The target is a DUF3598 domain-containing protein from Cyanobacteriota.

Target sequence: MGIGLNVGEWELLQRNVGEWRGWFDSLDRTLQCTKRQPSLLTLKPAPPGVPLNLTLLLWPEGAGSSSPHKLPAGEPEKRIVQSFMRLDPDMGVFGTGSFSRGTLYRSTWTKLYAEFGFLHDQRRHRLVLLWDGAGELDRIVLIREFLAGSSALERPPLEPDQLIGDWRCDLPSPGDNICFSASDLDRWIFLPDGGAFLAPAQIDSHQPFSIEALWLSSATRLERISRRYSEHGALSSVNHQLLTR

Starting minibinder sequence: MEYTEEQKEFLEDLEIYLELAGLDYASLSDEEIDEFVEEYKEIFNSDPDDPFELMSGTSKFYNKLYDFYEERQ

Every structure and every effect described here comes from computational prediction, not from measurement.

Q: Each mutant is made from the best design so far, the template, and compared with it. We begin by changing binder tyrosine 62 to isoleucine, in helix 3. The starting design has no reliable placement on the target, so the partners of Tyr62 are unknown. Does this mutant enhance binding?

A: No, it is predicted to reduce binding. The mutant cannot be placed reliably either, so no contact explains the loss. We keep the starting design.

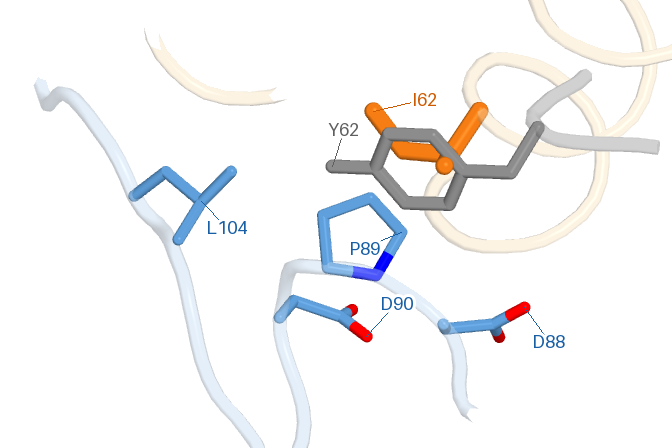
Tyrosine 62 to isoleucine, with the old side chain gray, the new one orange, and target Asp88, Pro89, Asp90 and Leu104 blue. Here and below, any dashes link polar atoms that lie close in one sampled model; some don't hold up in repeat predictions, and the text doesn't count them.

Q: Would aspartate 13 to leucine, at a helix 1 position with no known partners, be considered an affinity-maturing change?

A: No, predicted affinity stays flat. Leu13 rests against target Tyr105, a reasonable neighbor for a hydrophobic side chain, but this brings no clear benefit and is not kept.

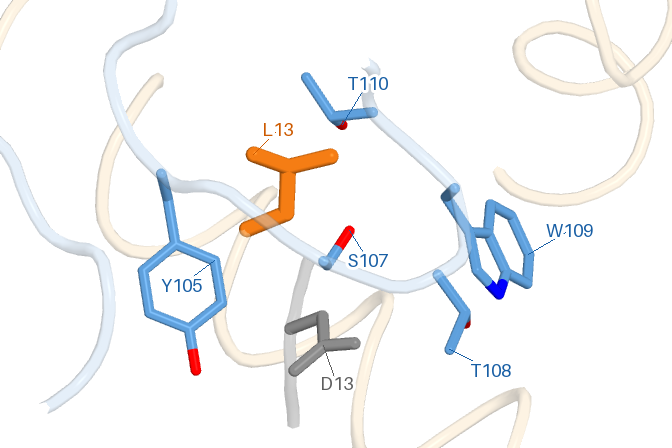
Aspartate 13 to leucine, near target Tyr105, Ser107 and Trp109.

Q: Further along helix 1, the contacts of Ile16 are equally uncertain. Would the binder bind better or worse after changing isoleucine 16 to valine?

A: Neither; binding is expected to be similar. Val16 also lies against target Tyr105. Losing one carbon seems to matter little in this design, and Ile16 stays.

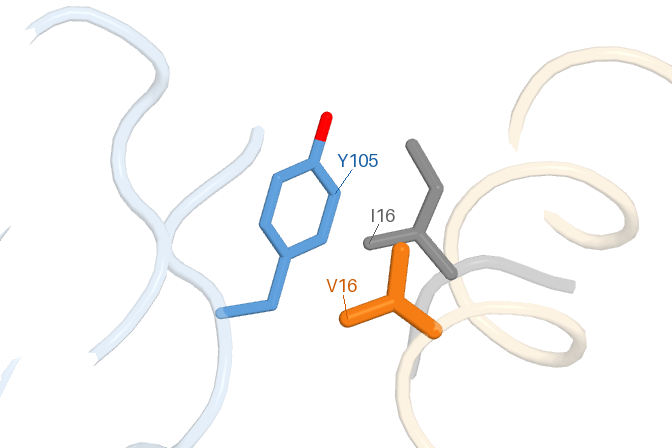
Isoleucine 16 to valine, beside target Tyr105.

Q: Asn63, in binder helix 3, also has no assignable partner. What do you predict asparagine 63 to aspartate does to complex formation?

A: It is predicted to leave complex formation unaffected. Asp63 sits near target Asp88, and although like charges repel, no net penalty shows against so uncertain a template. The substitution is dropped.

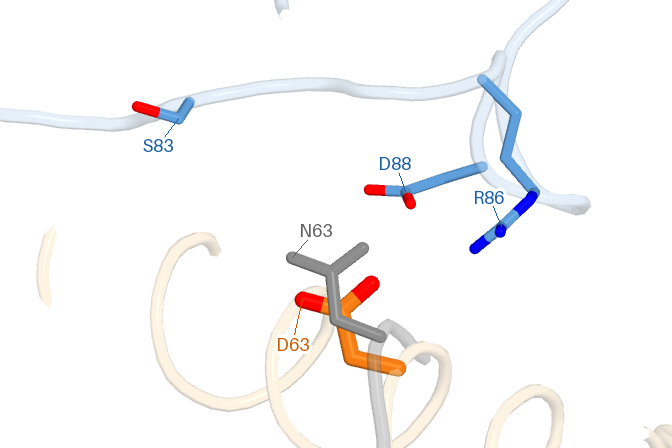
Asparagine 63 to aspartate, with target Ser83, Arg86 and Asp88.

Q: Early in helix 3 sits Phe52, its contacts likewise undefined. How would you describe the impact of phenylalanine 52 to proline on binding?

A: Negative, according to the prediction, so the template stands. The mutant finds no settled position on the target. Proline restricts the backbone and has little reach, which could matter, but there are no contacts to check this against.

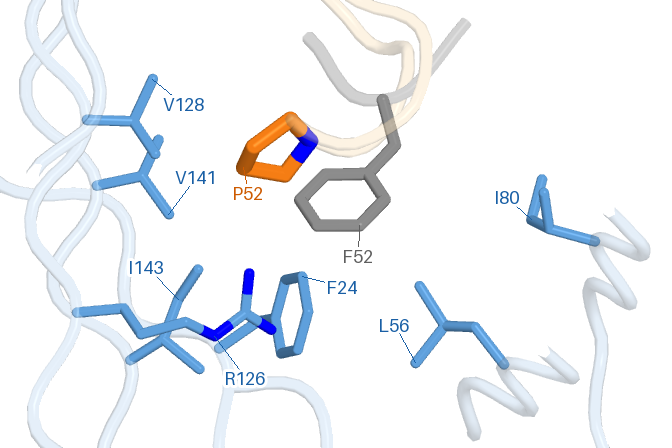
Phenylalanine 52 to proline, among target Phe24, Leu56, Ile80 and Arg126.

Q: Now change serine 59 to leucine, in helix 3, again without knowing what the serine touches. Which binds more tightly, mutant or template?

A: The template is predicted to, and we retain it. With neither design docked convincingly, the structures offer no reason.

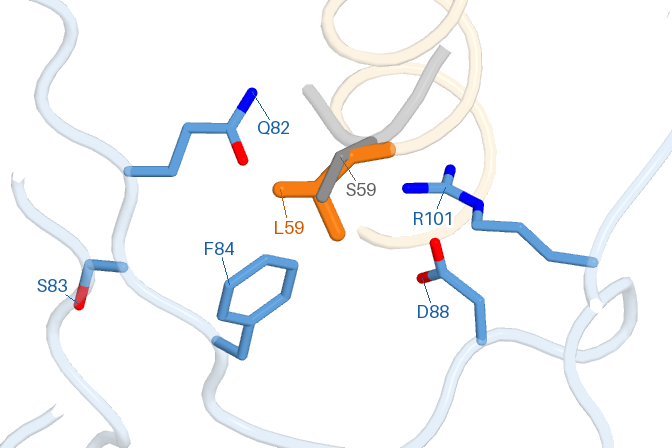
Serine 59 to leucine, with target Gln82, Phe84, Asp88 and Arg101.

Q: Return to binder Phe52, whose partners are still unknown, and change phenylalanine 52 to glutamate. Does this mutant enhance binding?

A: Yes, it enhances predicted binding and becomes the template. The binder now has a defined position, with Glu52 lying against target Phe24 and Leu56 and forming a salt bridge to target Arg126. Target Glu115 brings a like charge nearby, but the attraction to arginine probably outweighs it. Neither phenylalanine nor proline could supply that pairing.

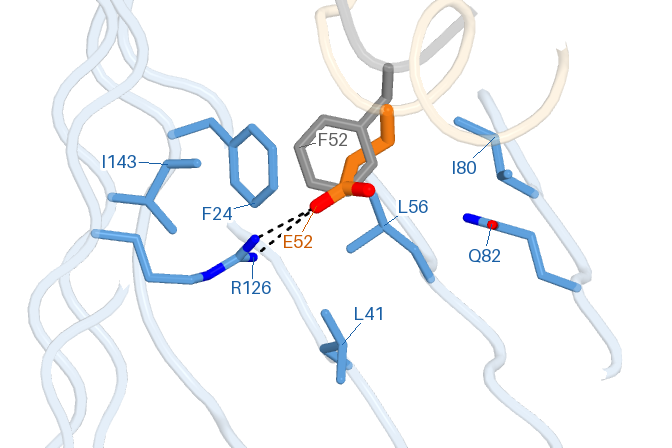
Phenylalanine 52 to glutamate, with target Phe24, Leu56 and Arg126.

Q: In this template, Glu6 leans on target Trp109, Glu53 lies along target Lys78 and forms a salt bridge with it, and Thr58 just grazes target Asp90, Arg101 and Tyr113. Would glutamate 6 to isoleucine, glutamate 53 to aspartate and threonine 58 to leucine together mature affinity?

A: No, computed affinity stays level, and none is kept. Ile6 only brushes Trp109, Asp53 retains the salt bridge, and Leu58 settles against Tyr113. Binder Phe44 gains packing with target Thr110 and Lys111 but loses its backbone hydrogen bond to Lys111, while binder Asn45 leaves Trp109. Gains and losses may cancel.

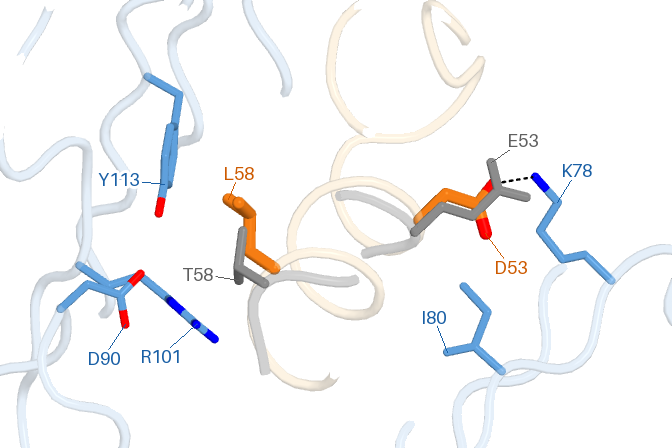
Glutamate 53 to aspartate and threonine 58 to leucine, with target Lys78, Asp90, Arg101 and Tyr113.

Q: Binder Ser59 now makes a hydrogen bond to target Asp88. On this template, would the binder bind better or worse after serine 59 to leucine?

A: Far worse, by the prediction, and the mutant loses its defined position. Leucine is bulkier and has no hydroxyl to offer the aspartate, which may be why it fares poorly on both templates. Ser59 stays.

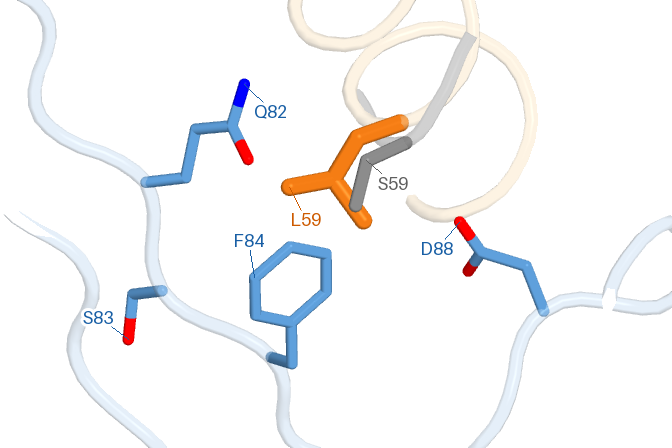
Serine 59 to leucine, near target Gln82, Ser83, Phe84 and Asp88.

Q: Pro51, at the start of binder helix 3, nestles against target Val128 and Val141. What do you predict for complex formation after proline 51 to asparagine?

A: Complex formation is predicted to be disfavored, and the docking becomes uncertain. A polar amide probably suits these strand valines less well than the proline ring, whose rigidity may also help start the helix. We keep Pro51.

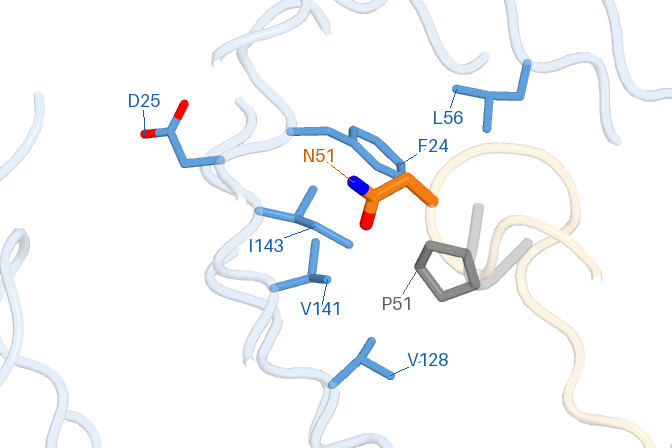
Proline 51 to asparagine, laid onto the template's pose, with target Phe24, Val128 and Val141.

Q: Binder Glu6 and Asn45, the latter in helix 2, both touch target Trp109, while Glu53 pairs with target Lys78. How would you describe the combined impact of glutamate 6 to alanine, asparagine 45 to threonine and glutamate 53 to valine?

A: Strongly negative in the model, with no dependable placement left, so the mutant is discarded. Valine cannot form the salt bridge, and the other two may loosen the hold on Trp109, but we cannot divide the blame.

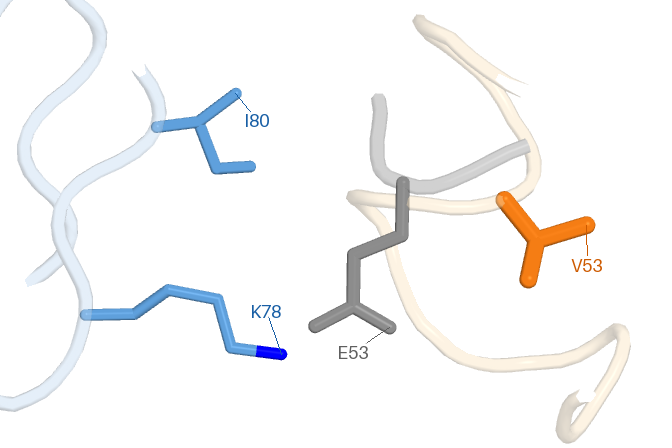
Glutamate 53 to valine, with target Lys78 and Ile80.

Q: Binder Asp13 now touches target Tyr105 and hydrogen bonds to target Ser107. Compare the aspartate 13 to alanine mutant with the template: which binds more tightly?

A: The template does, as modelled, and it stays; the mutant has no trustworthy placement. Alanine cannot make that hydrogen bond and has less surface for Tyr105. Leucine was neutral here, so size may matter, though that comparison used the poorly docked starting design.

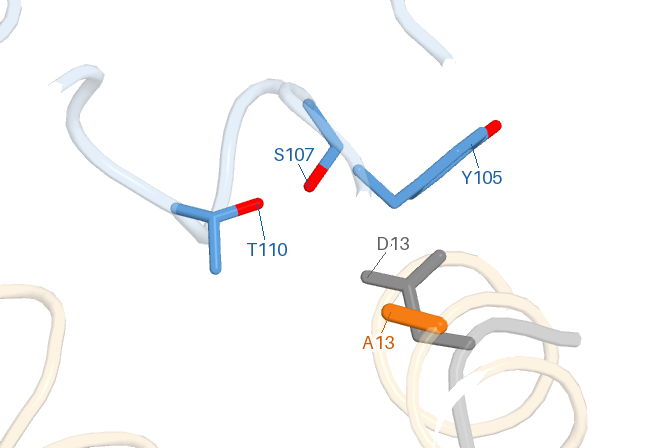
Aspartate 13 to alanine, with target Tyr105, Ser107 and Thr110.

Q: Binder Tyr62 now lies across the target loop of Asp88, Pro89 and Asp90. Does tyrosine 62 to phenylalanine enhance binding?

A: No, predicted binding is essentially unaltered, and Tyr62 remains. Phe62 covers the same residues, although binder Phe10 loses touch with target Trp109. The hydroxyl seems dispensable, while the earlier loss with isoleucine hints that the flat ring is useful.

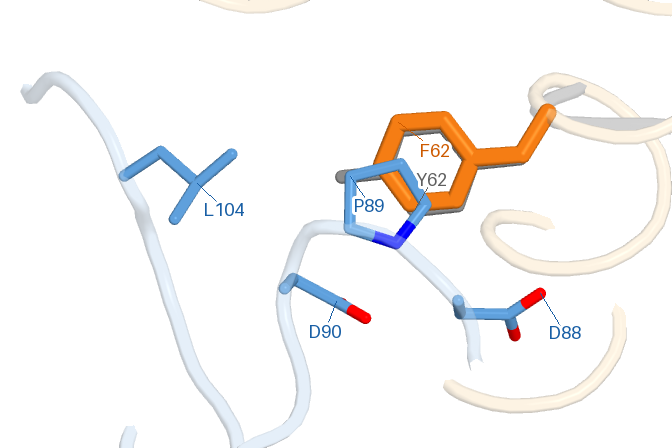
Tyrosine 62 to phenylalanine, with target Asp88, Pro89, Asp90 and Leu104.

Q: Ser56, in binder helix 3, sits against target Gln82. Would serine 56 to threonine count as an affinity-maturing change?

A: No, it erodes predicted affinity and is set aside. Thr56 still meets Gln82, while far away binder Glu9 loses its packing with target Trp109. The local contacts do not explain the result; perhaps a side chain that branches so near the backbone fits this helix poorly.

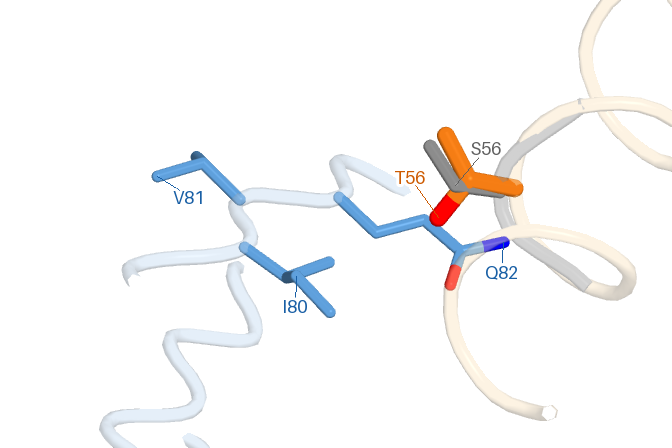
Serine 56 to threonine, beside target Ile80, Val81 and Gln82.

Q: Next door, binder Met55 reaches a patch of target strands bearing Arg101, Tyr113, Glu115 and Val128. Would binding be better or worse after methionine 55 to tryptophan?

A: Far better, in the prediction, and this is our new template. Trp55 gives up Val128 but keeps the other partners and adds a hydrogen bond to Glu115. Elsewhere, binder Glu9 and Glu12 gain contact with target Tyr105, and Ile16 with target Ala234, while binder Phe10 leaves target Trp109 and Tyr62 leaves target Asp88 and Pro89. A broad aromatic ring probably fills the patch better than flexible methionine, and seems to adjust how the whole binder sits.

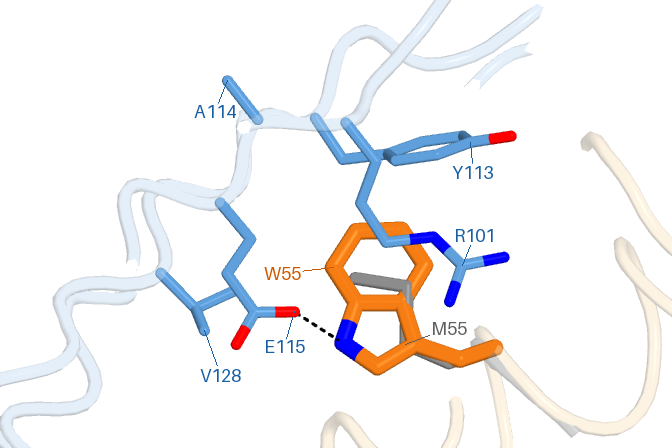
Methionine 55 to tryptophan, among target Arg101, Tyr113, Glu115 and Val128.

Q: Binder Glu53 now lies against target Lys78 and Ile80, still forming its salt bridge to the lysine. What do you predict for complex formation after glutamate 53 to aspartate alone?

A: It is predicted to be strongly disfavored, so Glu53 stays. Asp53 keeps the salt bridge but loses the packing with both residues. Binder Phe44 loses its backbone hydrogen bond to target Lys111, Ile16 leaves target Ala234, and Leu20 leaves target Pro89, which Tyr62 regains. The shorter side chain may pull the binder out of place to reach the lysine. Asp53 appeared earlier in a neutral triple mutant, so its cost seems to depend on the rest of the design.

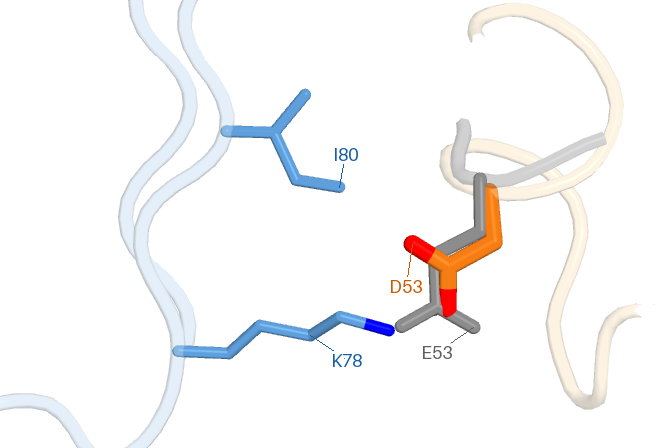
Glutamate 53 to aspartate, with target Lys78 and Ile80.

Q: Binder Glu6 touches target Trp109, Trp55 covers its patch and hydrogen bonds to target Glu115, and Ser56 meets target Gln82. How would you describe the joint impact of glutamate 6 to lysine, tryptophan 55 to phenylalanine and serine 56 to lysine?

A: Strongly positive, as computed, and all three enter the template. Lys6 still rests on Trp109. Phe55 loses the hydrogen bond but contacts target Val128 as well as Arg101, Tyr113 and Glu115. Lys56 keeps Gln82 and adds a hydrogen bond to the backbone of target Val81, with a reach that serine and threonine lack. That bond and a snugger ring are plausible contributors, but no substitution is tested alone, so none can claim the gain.

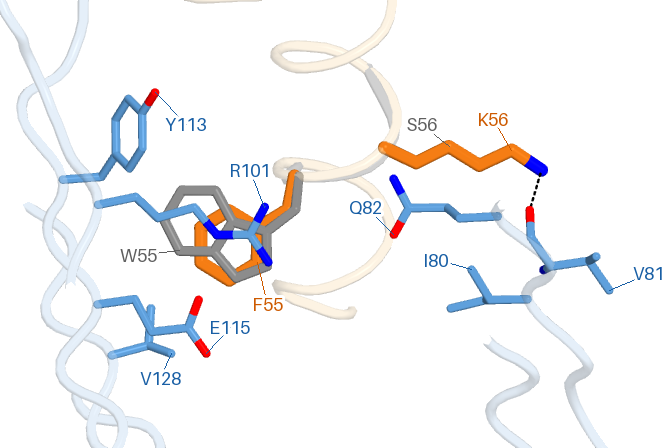
Tryptophan 55 to phenylalanine and serine 56 to lysine, with target Val81, Gln82, Arg101, Tyr113, Glu115 and Val128.

Q: Asp49, in the binder loop before helix 3, hydrogen bonds through its backbone to target Arg139. Which binds more tightly, the aspartate 49 to glutamine mutant or the template?

A: Neither; they look equivalent in the prediction, and the template stands. Gln49 keeps that bond and adds one to target Lys78, while binder Glu52 gains contact with target Phe24. The main contribution here may come from the backbone, which both residues share.

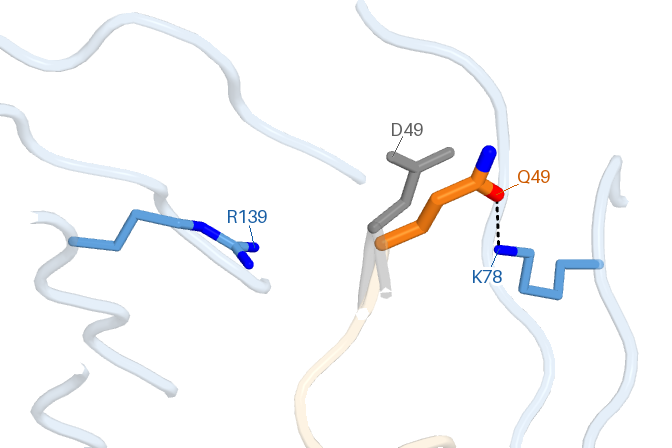
Aspartate 49 to glutamine, with target Lys78 and Arg139.

The best design overall differs from the start by glutamate 6 to lysine, phenylalanine 52 to glutamate, methionine 55 to phenylalanine and serine 56 to lysine. It is predicted to bind far better than the starting design, with a confidently modelled interface.

Final sequence: MEYTEKQKEFLEDLEIYLELAGLDYASLSDEEIDEFVEEYKEIFNSDPDDPEELFKGTSKFYNKLYDFYEERQ

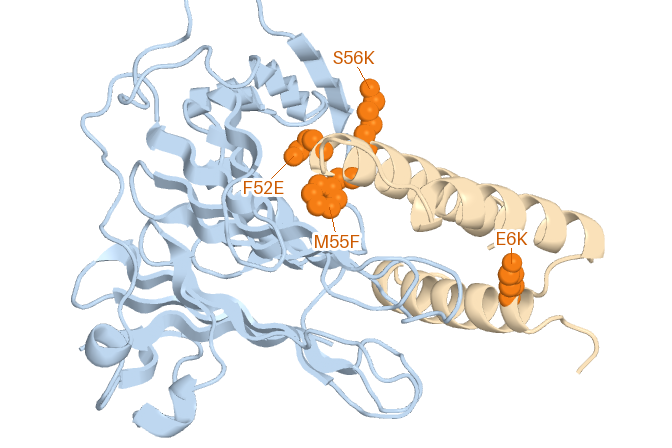
The whole final complex, with the target pale blue, the binder pale orange, and the side chains that differ from the start as orange spheres.

So what does this target want from a binder? The predictions favor a helix 3 that matches both the charges and the nonpolar surfaces of the target's strands. That means proline at 51 against target Val128 and Val141, glutamate at 52 for target Arg126, and glutamate at 53, long enough to pair with target Lys78 while touching Ile80. They favor an aromatic ring at 55 against target Arg101, Tyr113 and Glu115. Lysine at 56 reaches the target backbone, though it is supported only in combination, as is lysine at 6. Toward the target loop around Asp88, the preference is for a small hydrogen bond donor at 59 and probably an aromatic ring at 62.

The other helices hold the target's loop from Leu104 to Lys111 in the model. Binder Glu9, Glu12, Asp13 and Ile16 gather on target Tyr105, helices 1 and 2 both contact target Trp109, and binder Phe44 bonds to the backbone of target Lys111.

The predictions argue against alanine at 13, asparagine at 51, proline at 52, a shortened side chain at 53, threonine at 56, leucine at 59 and isoleucine at 62. They favor getting reach and shape to match along with charge, since a mutant can keep its salt bridge and still lose much of its predicted binding.